# Varying a minibinder against the DjlA N-terminal domain protein

The target is a co-chaperone DjlA N-terminal domain-containing protein from Actinomycetes.

Target sequence: MIFYTDEESRTLRTAVYGAMLLVSHADPGPVLEERFAGLRALTHLSHDLRVVLGAARPSVPAGTDEEIEPVVLEALRSTMKTLAARSPEDAASFPRAVLAICREVAEADGVVVDAEDAMVARIEGALVI

Starting binder: RRRRRRLRERLARLVRRFRRGGLTRTEQMLIFFEIAYEVFQNEDDLDLDGEDLFEIVEEIIAA

The two are predicted to dock like this:
Amino acid sequence: MIFYTDEESRTLRTAVYGAMLLVSHADPGPVLEERFAGLRALTHLSHDLRVVLGAARPSVPAGTDEEIEPVVLEALRSTMKTLAARSPEDAASFPRAVLAICREVAEADGVVVDAEDAMVARIEGALVI
Amino acid sequence: RRRRRRLRERLARLVRRFRRGGLTRTEQMLIFFEIAYEVFQNEDDLDLDGEDLFEIVEEIIAA
Repeated sequence: MIFYTDEESRTLRTAVYGAMLLVSHADPGPVLEERFAGLRALTHLSHDLRVVLGAARPSVPAGTDEEIEPVVLEALRSTMKTLAARSPEDAASFPRAVLAICREVAEADGVVVDAEDAMVARIEGALVI
Repeated sequence: RRRRRRLRERLARLVRRFRRGGLTRTEQMLIFFEIAYEVFQNEDDLDLDGEDLFEIVEEIIAA
């Protein structure tokens, strides 16, 4: 089991929850069942990363989407560097898991709008080392 | 047994809070993140994986 520092853990939680939040904001409000699929997709994260999510109550960056986006994108980039240094296996799988999670959030009502596609593309760009 | 019942009760309260309405999108997502937190915090202690625990959440939603 790989242990991350408190700072690395907070950054990872910001990256995952922040990405989901930004994609959610790009689309009108959900029906509960539609949003649950995106939440359940979090189980695609490795066990070590699920432990990180379970280690602290969730919080998200404060502010408008314009203010939040750069914080979340930097958290994603920082998490990729951390994973590359500590867990090559997670570094390979984390981009796929995050993008799958984000796509489930975007597709929740069966319609993907241009704003969601653009947001997912920016998230994908942040996951490239 | 007692930990599983308490977890189910916490999850049920979160689902009811979502269903009452009047929440912003951020507030709705925070409820979902709280559900994930509850699931992942208890995965090892309850000897269940997260998929089993999310199945419990689905049952609450379907009720």

All structures and binding outcomes here are computed predictions, not measurements.

## 1. F32L+F33D+E34D

F32L+F33D+E34D is predicted to weaken binding, so the starting design remains the current lead. In binder helix 2, Phe33 rests against target Tyr17, Met20, Pro58 and Val60. Aspartate loses Met20 and Val60, and its charge probably suits this nonpolar patch poorly. Binder Leu32 retains target Arg35 and Leu39, while Asp34 preserves a salt bridge to target Arg57.

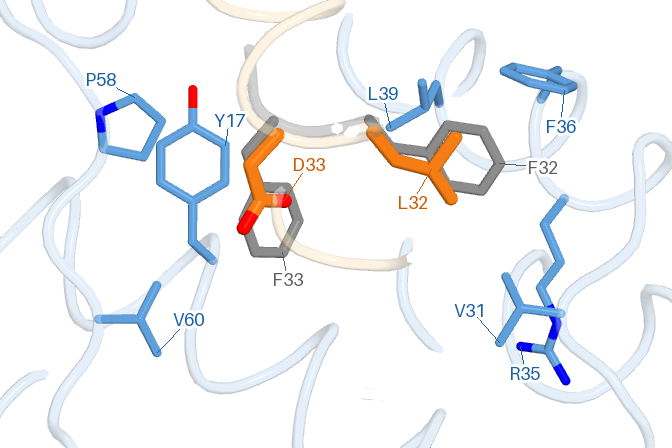
F33D and F32L, with old side chains gray, new ones orange, and target residues including Tyr17, Leu39 and Pro58 blue. Throughout, dashed lines are the polar contacts of just the one model drawn; the description keeps to bonds found in a majority of the models.

## 2. A36L+F40R

With A36L+F40R, predicted binding is much weaker. Binder Leu36 sits more fully against target Leu39 and Leu42 than alanine does. However, replacing binder Phe40 gives up target Leu42 and Leu53 and puts a positive charge beside target Arg50, where repulsion is likely.

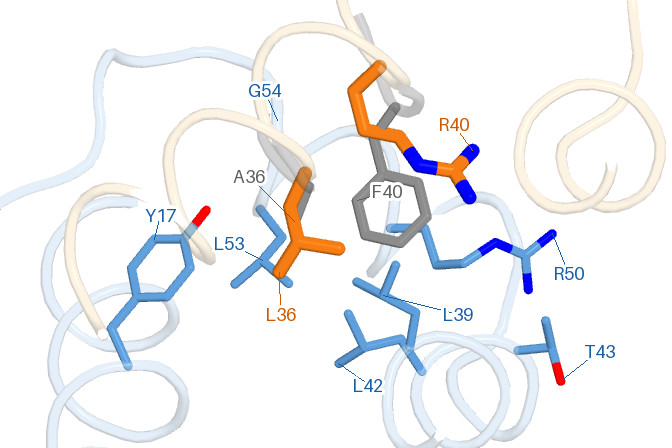
F40R and A36L near target Leu39, Leu42, Arg50 and Leu53.

## 3. L30W+E43L

L30W+E43L is predicted to destabilize the complex greatly. Despite its size, binder Trp30 only grazes target Pro58 and Val60, whereas leucine nestles against Val60. Binder Leu43 still touches target Arg50 but cannot form the salt bridge that Glu43 makes.

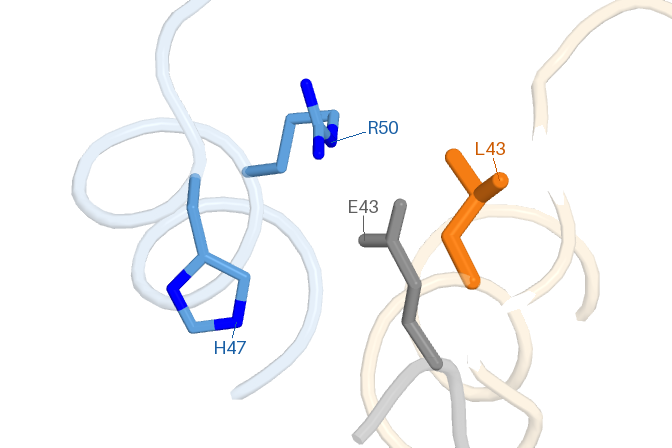
E43L beside target His47 and Arg50.

## 4. F33K+Q41L+E51K

The F33K+Q41L+E51K variant is far less likely to bind, by the model. The binder cannot be placed reliably, so there are no new contacts to interpret. Lysine is plausibly a poor substitute for binder Phe33 on a nonpolar surface, but the other changes may contribute.

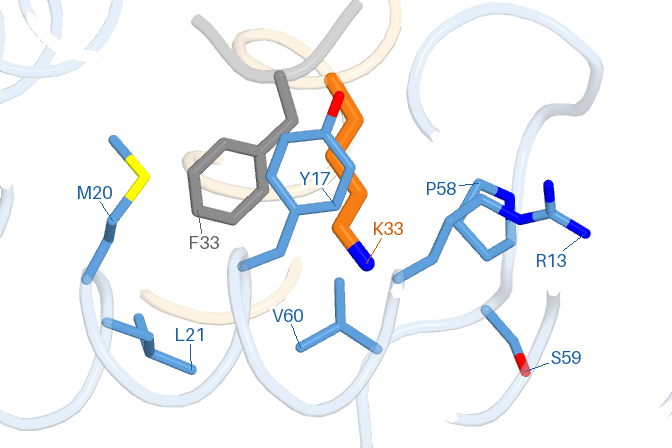
F33K with target residues including Tyr17, Met20, Pro58 and Val60.

## 5. V15I+E51T

V15I+E51T leaves predicted binding about the same and is not kept. In binder helix 1, either side chain at position 15 just brushes target Leu32. In helix 3, Thr51 has looser contact with target Thr43 than Glu51 does.

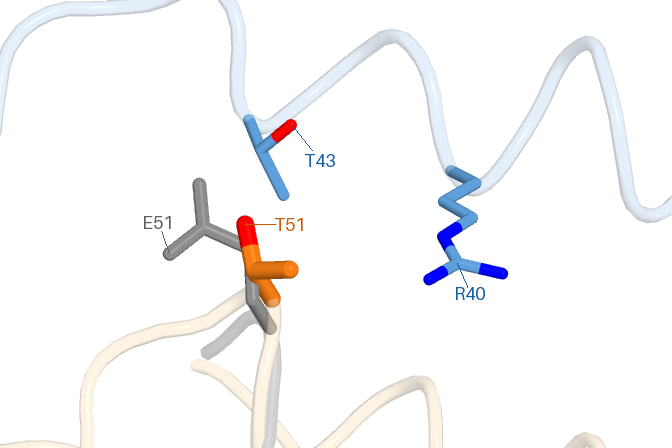
E51T near target Arg40 and Thr43.

## 6. F18L+T26H+F40L

Predicted binding is weaker with F18L+T26H+F40L. Binder Leu18 still meets target Leu32, but His26 lacks threonine's hydrogen bond to target His25. Binder Leu40 keeps target Arg50 and Leu53 while losing Leu42, suggesting that phenylalanine spans this patch better.

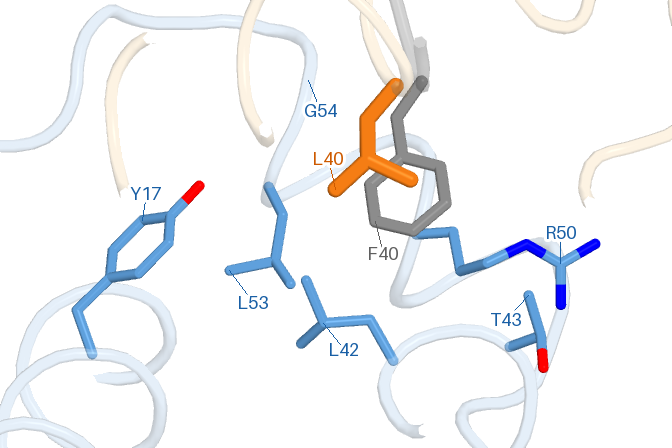
F40L among target residues including Leu42, Arg50 and Leu53.

## 7. F18Y+T26R

F18Y+T26R is predicted to strengthen binding and becomes the current lead. Binder Tyr18 keeps a ring against target Leu32 and adds hydrogen bonds to target Arg35 and the Pro30 backbone, which phenylalanine's side chain cannot make. Binder Arg26 trades threonine's contacts with target Leu21 and His25 for hydrogen bonds to the Val60 and Pro61 backbone. Its neighbor Arg25 gains a salt bridge to target Asp65. Either change, or both, could supply the benefit.

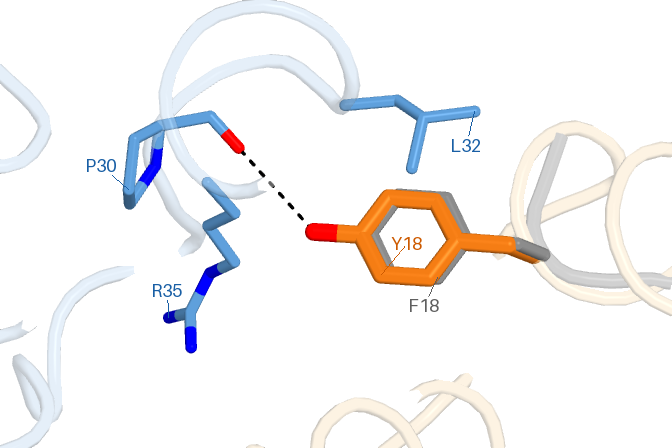
F18Y with target Pro30, Leu32 and Arg35.

## 8. F32Y+Q41V+E51R

F32Y+Q41V+E51R is predicted to weaken binding sharply. Binder Tyr32 gains hydrogen bonds to the target backbone at Arg35, Gly38 and Leu39, but loses target Leu32 and Phe36. A helical backbone already bonds with itself, so a hydroxyl may add little there. Binder Val41 retains target Gly54, while Arg51 gives up target Thr43 and finds no lasting partner.

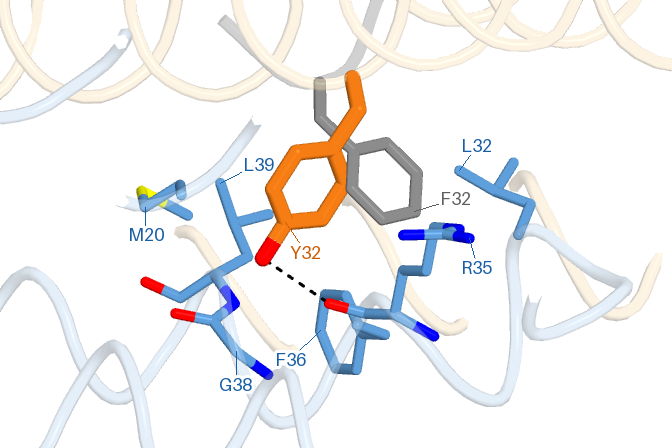
F32Y among target residues including Arg35, Phe36, Gly38 and Leu39.

## 9. Y37H+F40H

By the model, Y37H+F40H is less likely to bind. Binder His37 retains tyrosine's contacts with target Gly54, Ala56, Arg57 and Pro58, even adding backbone hydrogen bonds. Binder His40 loses target Leu42. Smaller, more polar rings may bury this surface less effectively.

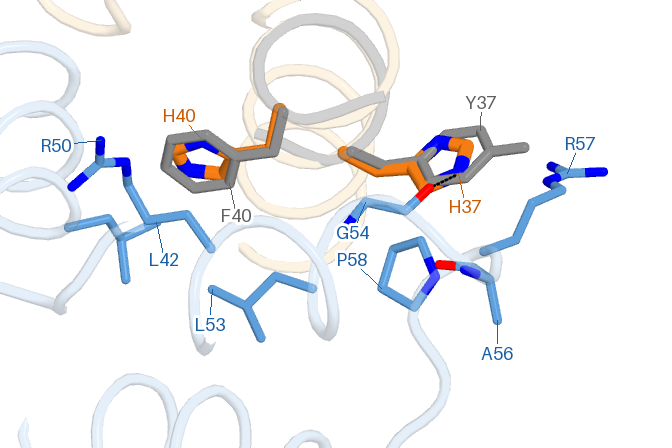
Y37H and F40H near target Leu42, Arg50, Gly54 and Ala56.

## 10. F32L+E34D+I61A

F32L+E34D+I61A is predicted to stabilize the complex, and all three changes enter the current lead. Binder Leu32 keeps target Arg35 and Leu39 but loses target Leu32 and Phe36. Binder Asp34 loses the salt bridge to target Arg57, and Ala61 retains only target Phe36. These mostly reduced contacts do not explain the gain. Because F32L and E34D also occur in variant 1, F33D now looks the likelier liability there, although the backgrounds differ.

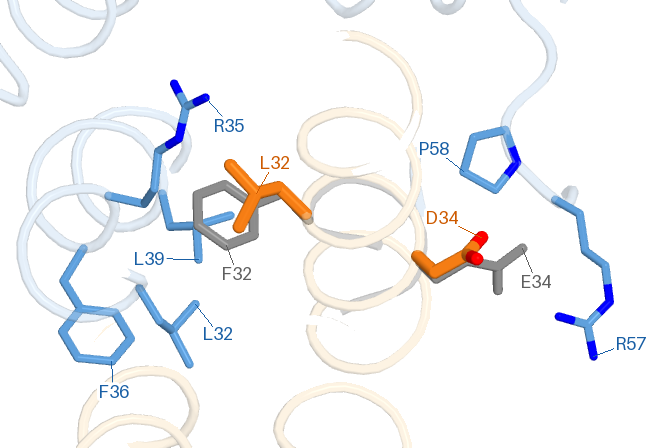
F32L and E34D near target Arg35, Leu39, Arg57 and Pro58.

## 11. F33A+D34S+F54A

With F33A+D34S+F54A, predicted binding is weaker. Binder Ala33 falls short of target Met20 and Val60, while Ala54 loses the hold that Phe54 has on target Leu39, Arg40 and Thr43. Binder position 34 remains peripheral. Removing two large rings probably leaves the interface underfilled.

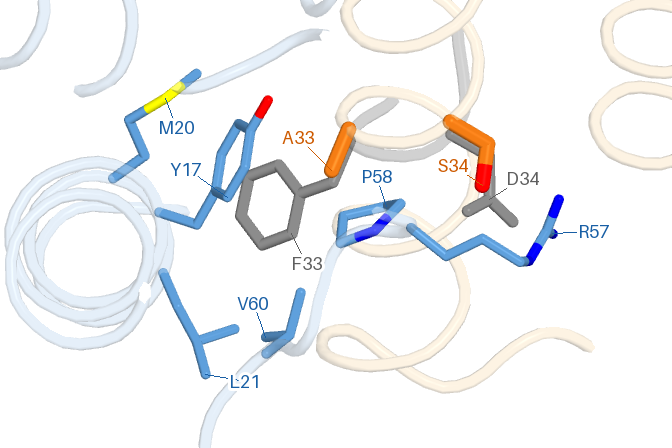
F33A and D34S near target Tyr17, Met20, Arg57 and Pro58.

## 12. Q28K+F33I+Y37R

Q28K+F33I+Y37R is predicted to destabilize the complex severely. Binder Lys28 loses glutamine's hydrogen bond to target Arg35, and Ile33, though nonpolar, misses target Met20 and Val60. Binder Arg37 bonds to the target Ala56 backbone but loses Pro58 and brings a like charge near Arg57.

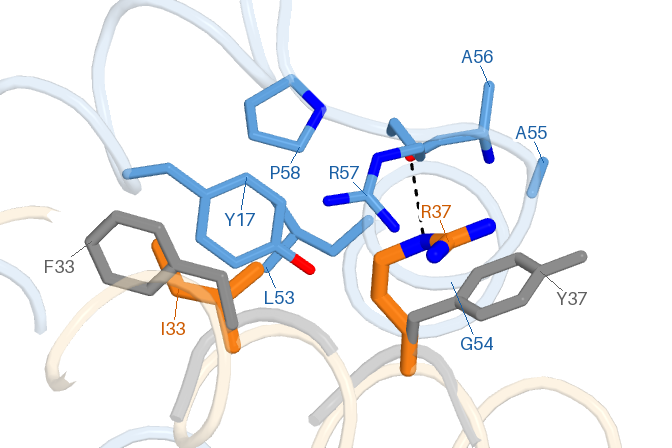
Y37R and F33I near target Tyr17, Ala56, Arg57 and Pro58.

## 13. Q28N+F33V+F40L

The model makes Q28N+F33V+F40L much less likely to bind. Each smaller binder side chain gives something up: Asn28 the hydrogen bond to target Arg35, Val33 contact with target Met20, and Leu40 contact with target Leu42. Similar polarity seems insufficient without the original reach.

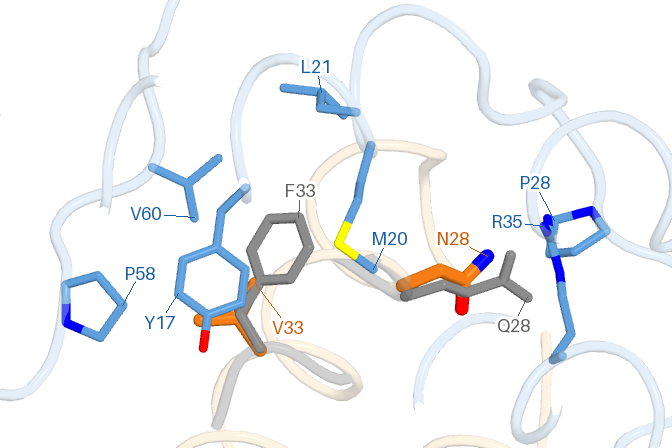
F33V and Q28N near target Tyr17, Met20, Pro28 and Arg35.

## 14. R26T+Q28K

R26T+Q28K is predicted to weaken binding. Restoring binder Thr26 recovers the hydrogen bond to target His25 but sacrifices those to Val60 and Pro61. Binder Lys28 lies against target Val31 instead of bonding to Arg35, and binder Tyr18 loses its bond to target Pro30.

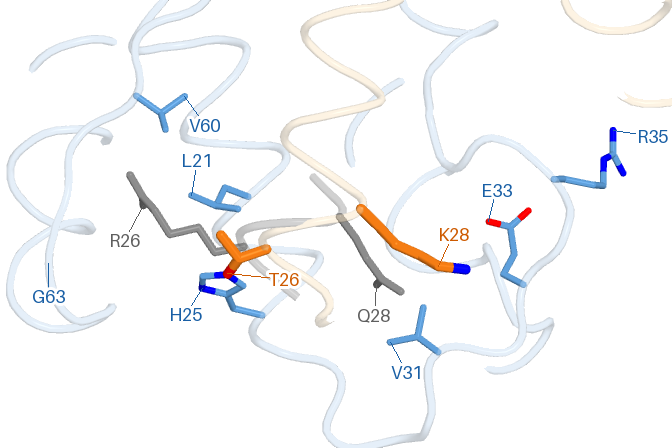
R26T and Q28K near target His25, Val31, Arg35 and Val60.

## 15. R26E+G50N

Predicted binding is weaker for R26E+G50N. Unlike arginine, the side chain of binder Glu26 cannot donate hydrogen bonds to the target backbone at Val60 and Pro61. Binder Asn50 makes fuller contact with target Thr43 than glycine does, apparently without compensating.

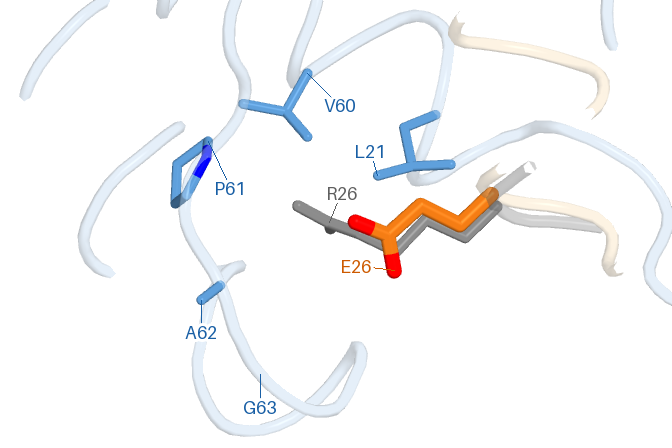
R26E with target Leu21 and the Val60 to Gly63 loop.

## 16. R25N+Q28N+F33L

R25N+Q28N+F33L is less likely to bind, according to the model. Binder Asn25 forms hydrogen bonds to target Ser24 and Arg35 but lacks arginine's salt bridge to Asp65. Binder Asn28 has no consistent partner, and Leu33 reaches target Met20 but not Val60.

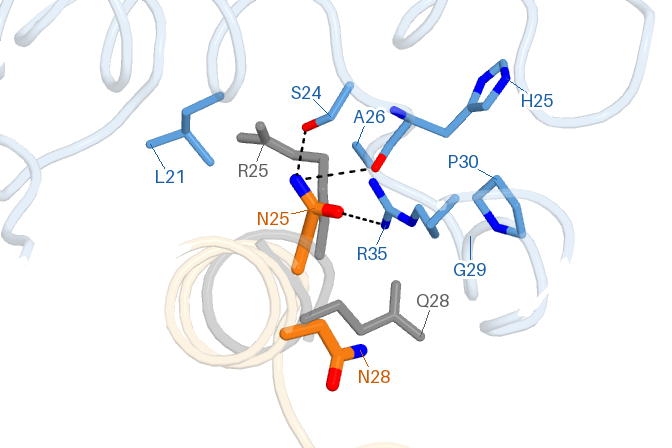
R25N and Q28N near target Ser24, Ala26, Gly29 and Arg35.

## 17. V15I+G50P

V15I+G50P is predicted to strengthen binding and becomes the current lead. Binder Ile15 contacts target Leu32, as valine does. In helix 3, Gly50 only skims target Thr43, whereas Pro50 rests against target Arg50 and may also stiffen the binder backbone. The neutral result of variant 5, which includes V15I, points toward proline as the source of the gain, but neither change is tested alone.

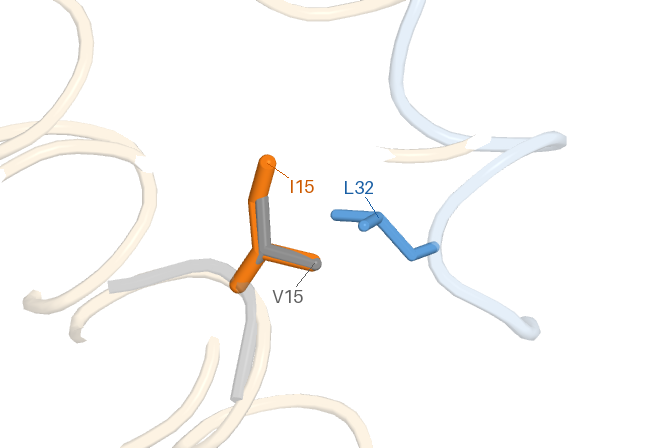
V15I beside target Leu32.

## The resulting design

The best design overall carries V15I+F18Y+T26R+F32L+E34D+G50P+I61A. Its predicted binding is much stronger than that of the starting binder, and its interface is modelled with confidence.

Final binder: RRRRRRLRERLARLIRRYRRGGLTRREQMLILFDIAYEVFQNEDDLDLDPEDLFEIVEEIAAA

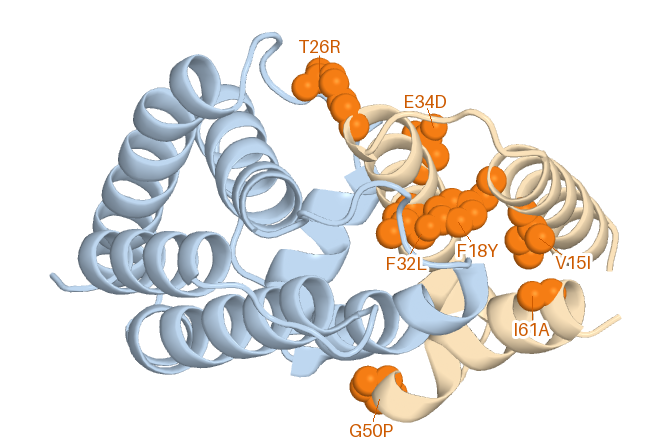
The final complex, with the target pale blue, the binder pale orange, and side chains that differ from the start as orange spheres.

## What this target wants from a binder

The predictions favor an aromatic core: binder Phe33 against target Tyr17, Met20, Pro58 and Val60; Tyr37 along target Gly54 to Pro58; Phe40 against target Leu42, Arg50 and Leu53; and Phe54 against target Leu39, Arg40 and Thr43. Every variant replacing one of these rings has weaker predicted binding, although each carries several changes.

Around that core, they favor polar groups with enough reach. Binder Tyr18 and Gln28 bond to target Arg35, and Arg26 to the target's Val60 and Pro61 backbone. Binder Arg19, Arg25, Glu43 and Glu58 pair with target Glu33, Asp65, Arg50 and Arg40, respectively. Binder Ile15 and Pro50 are favored together, as are the smaller Leu32, Asp34 and Ala61.

The predictions argue against shrinking the core rings, charging binder position 33, or placing positive side chains beside target Arg50 or Arg57. They favor adding hydrogen bonds where the large nonpolar contacts stay intact.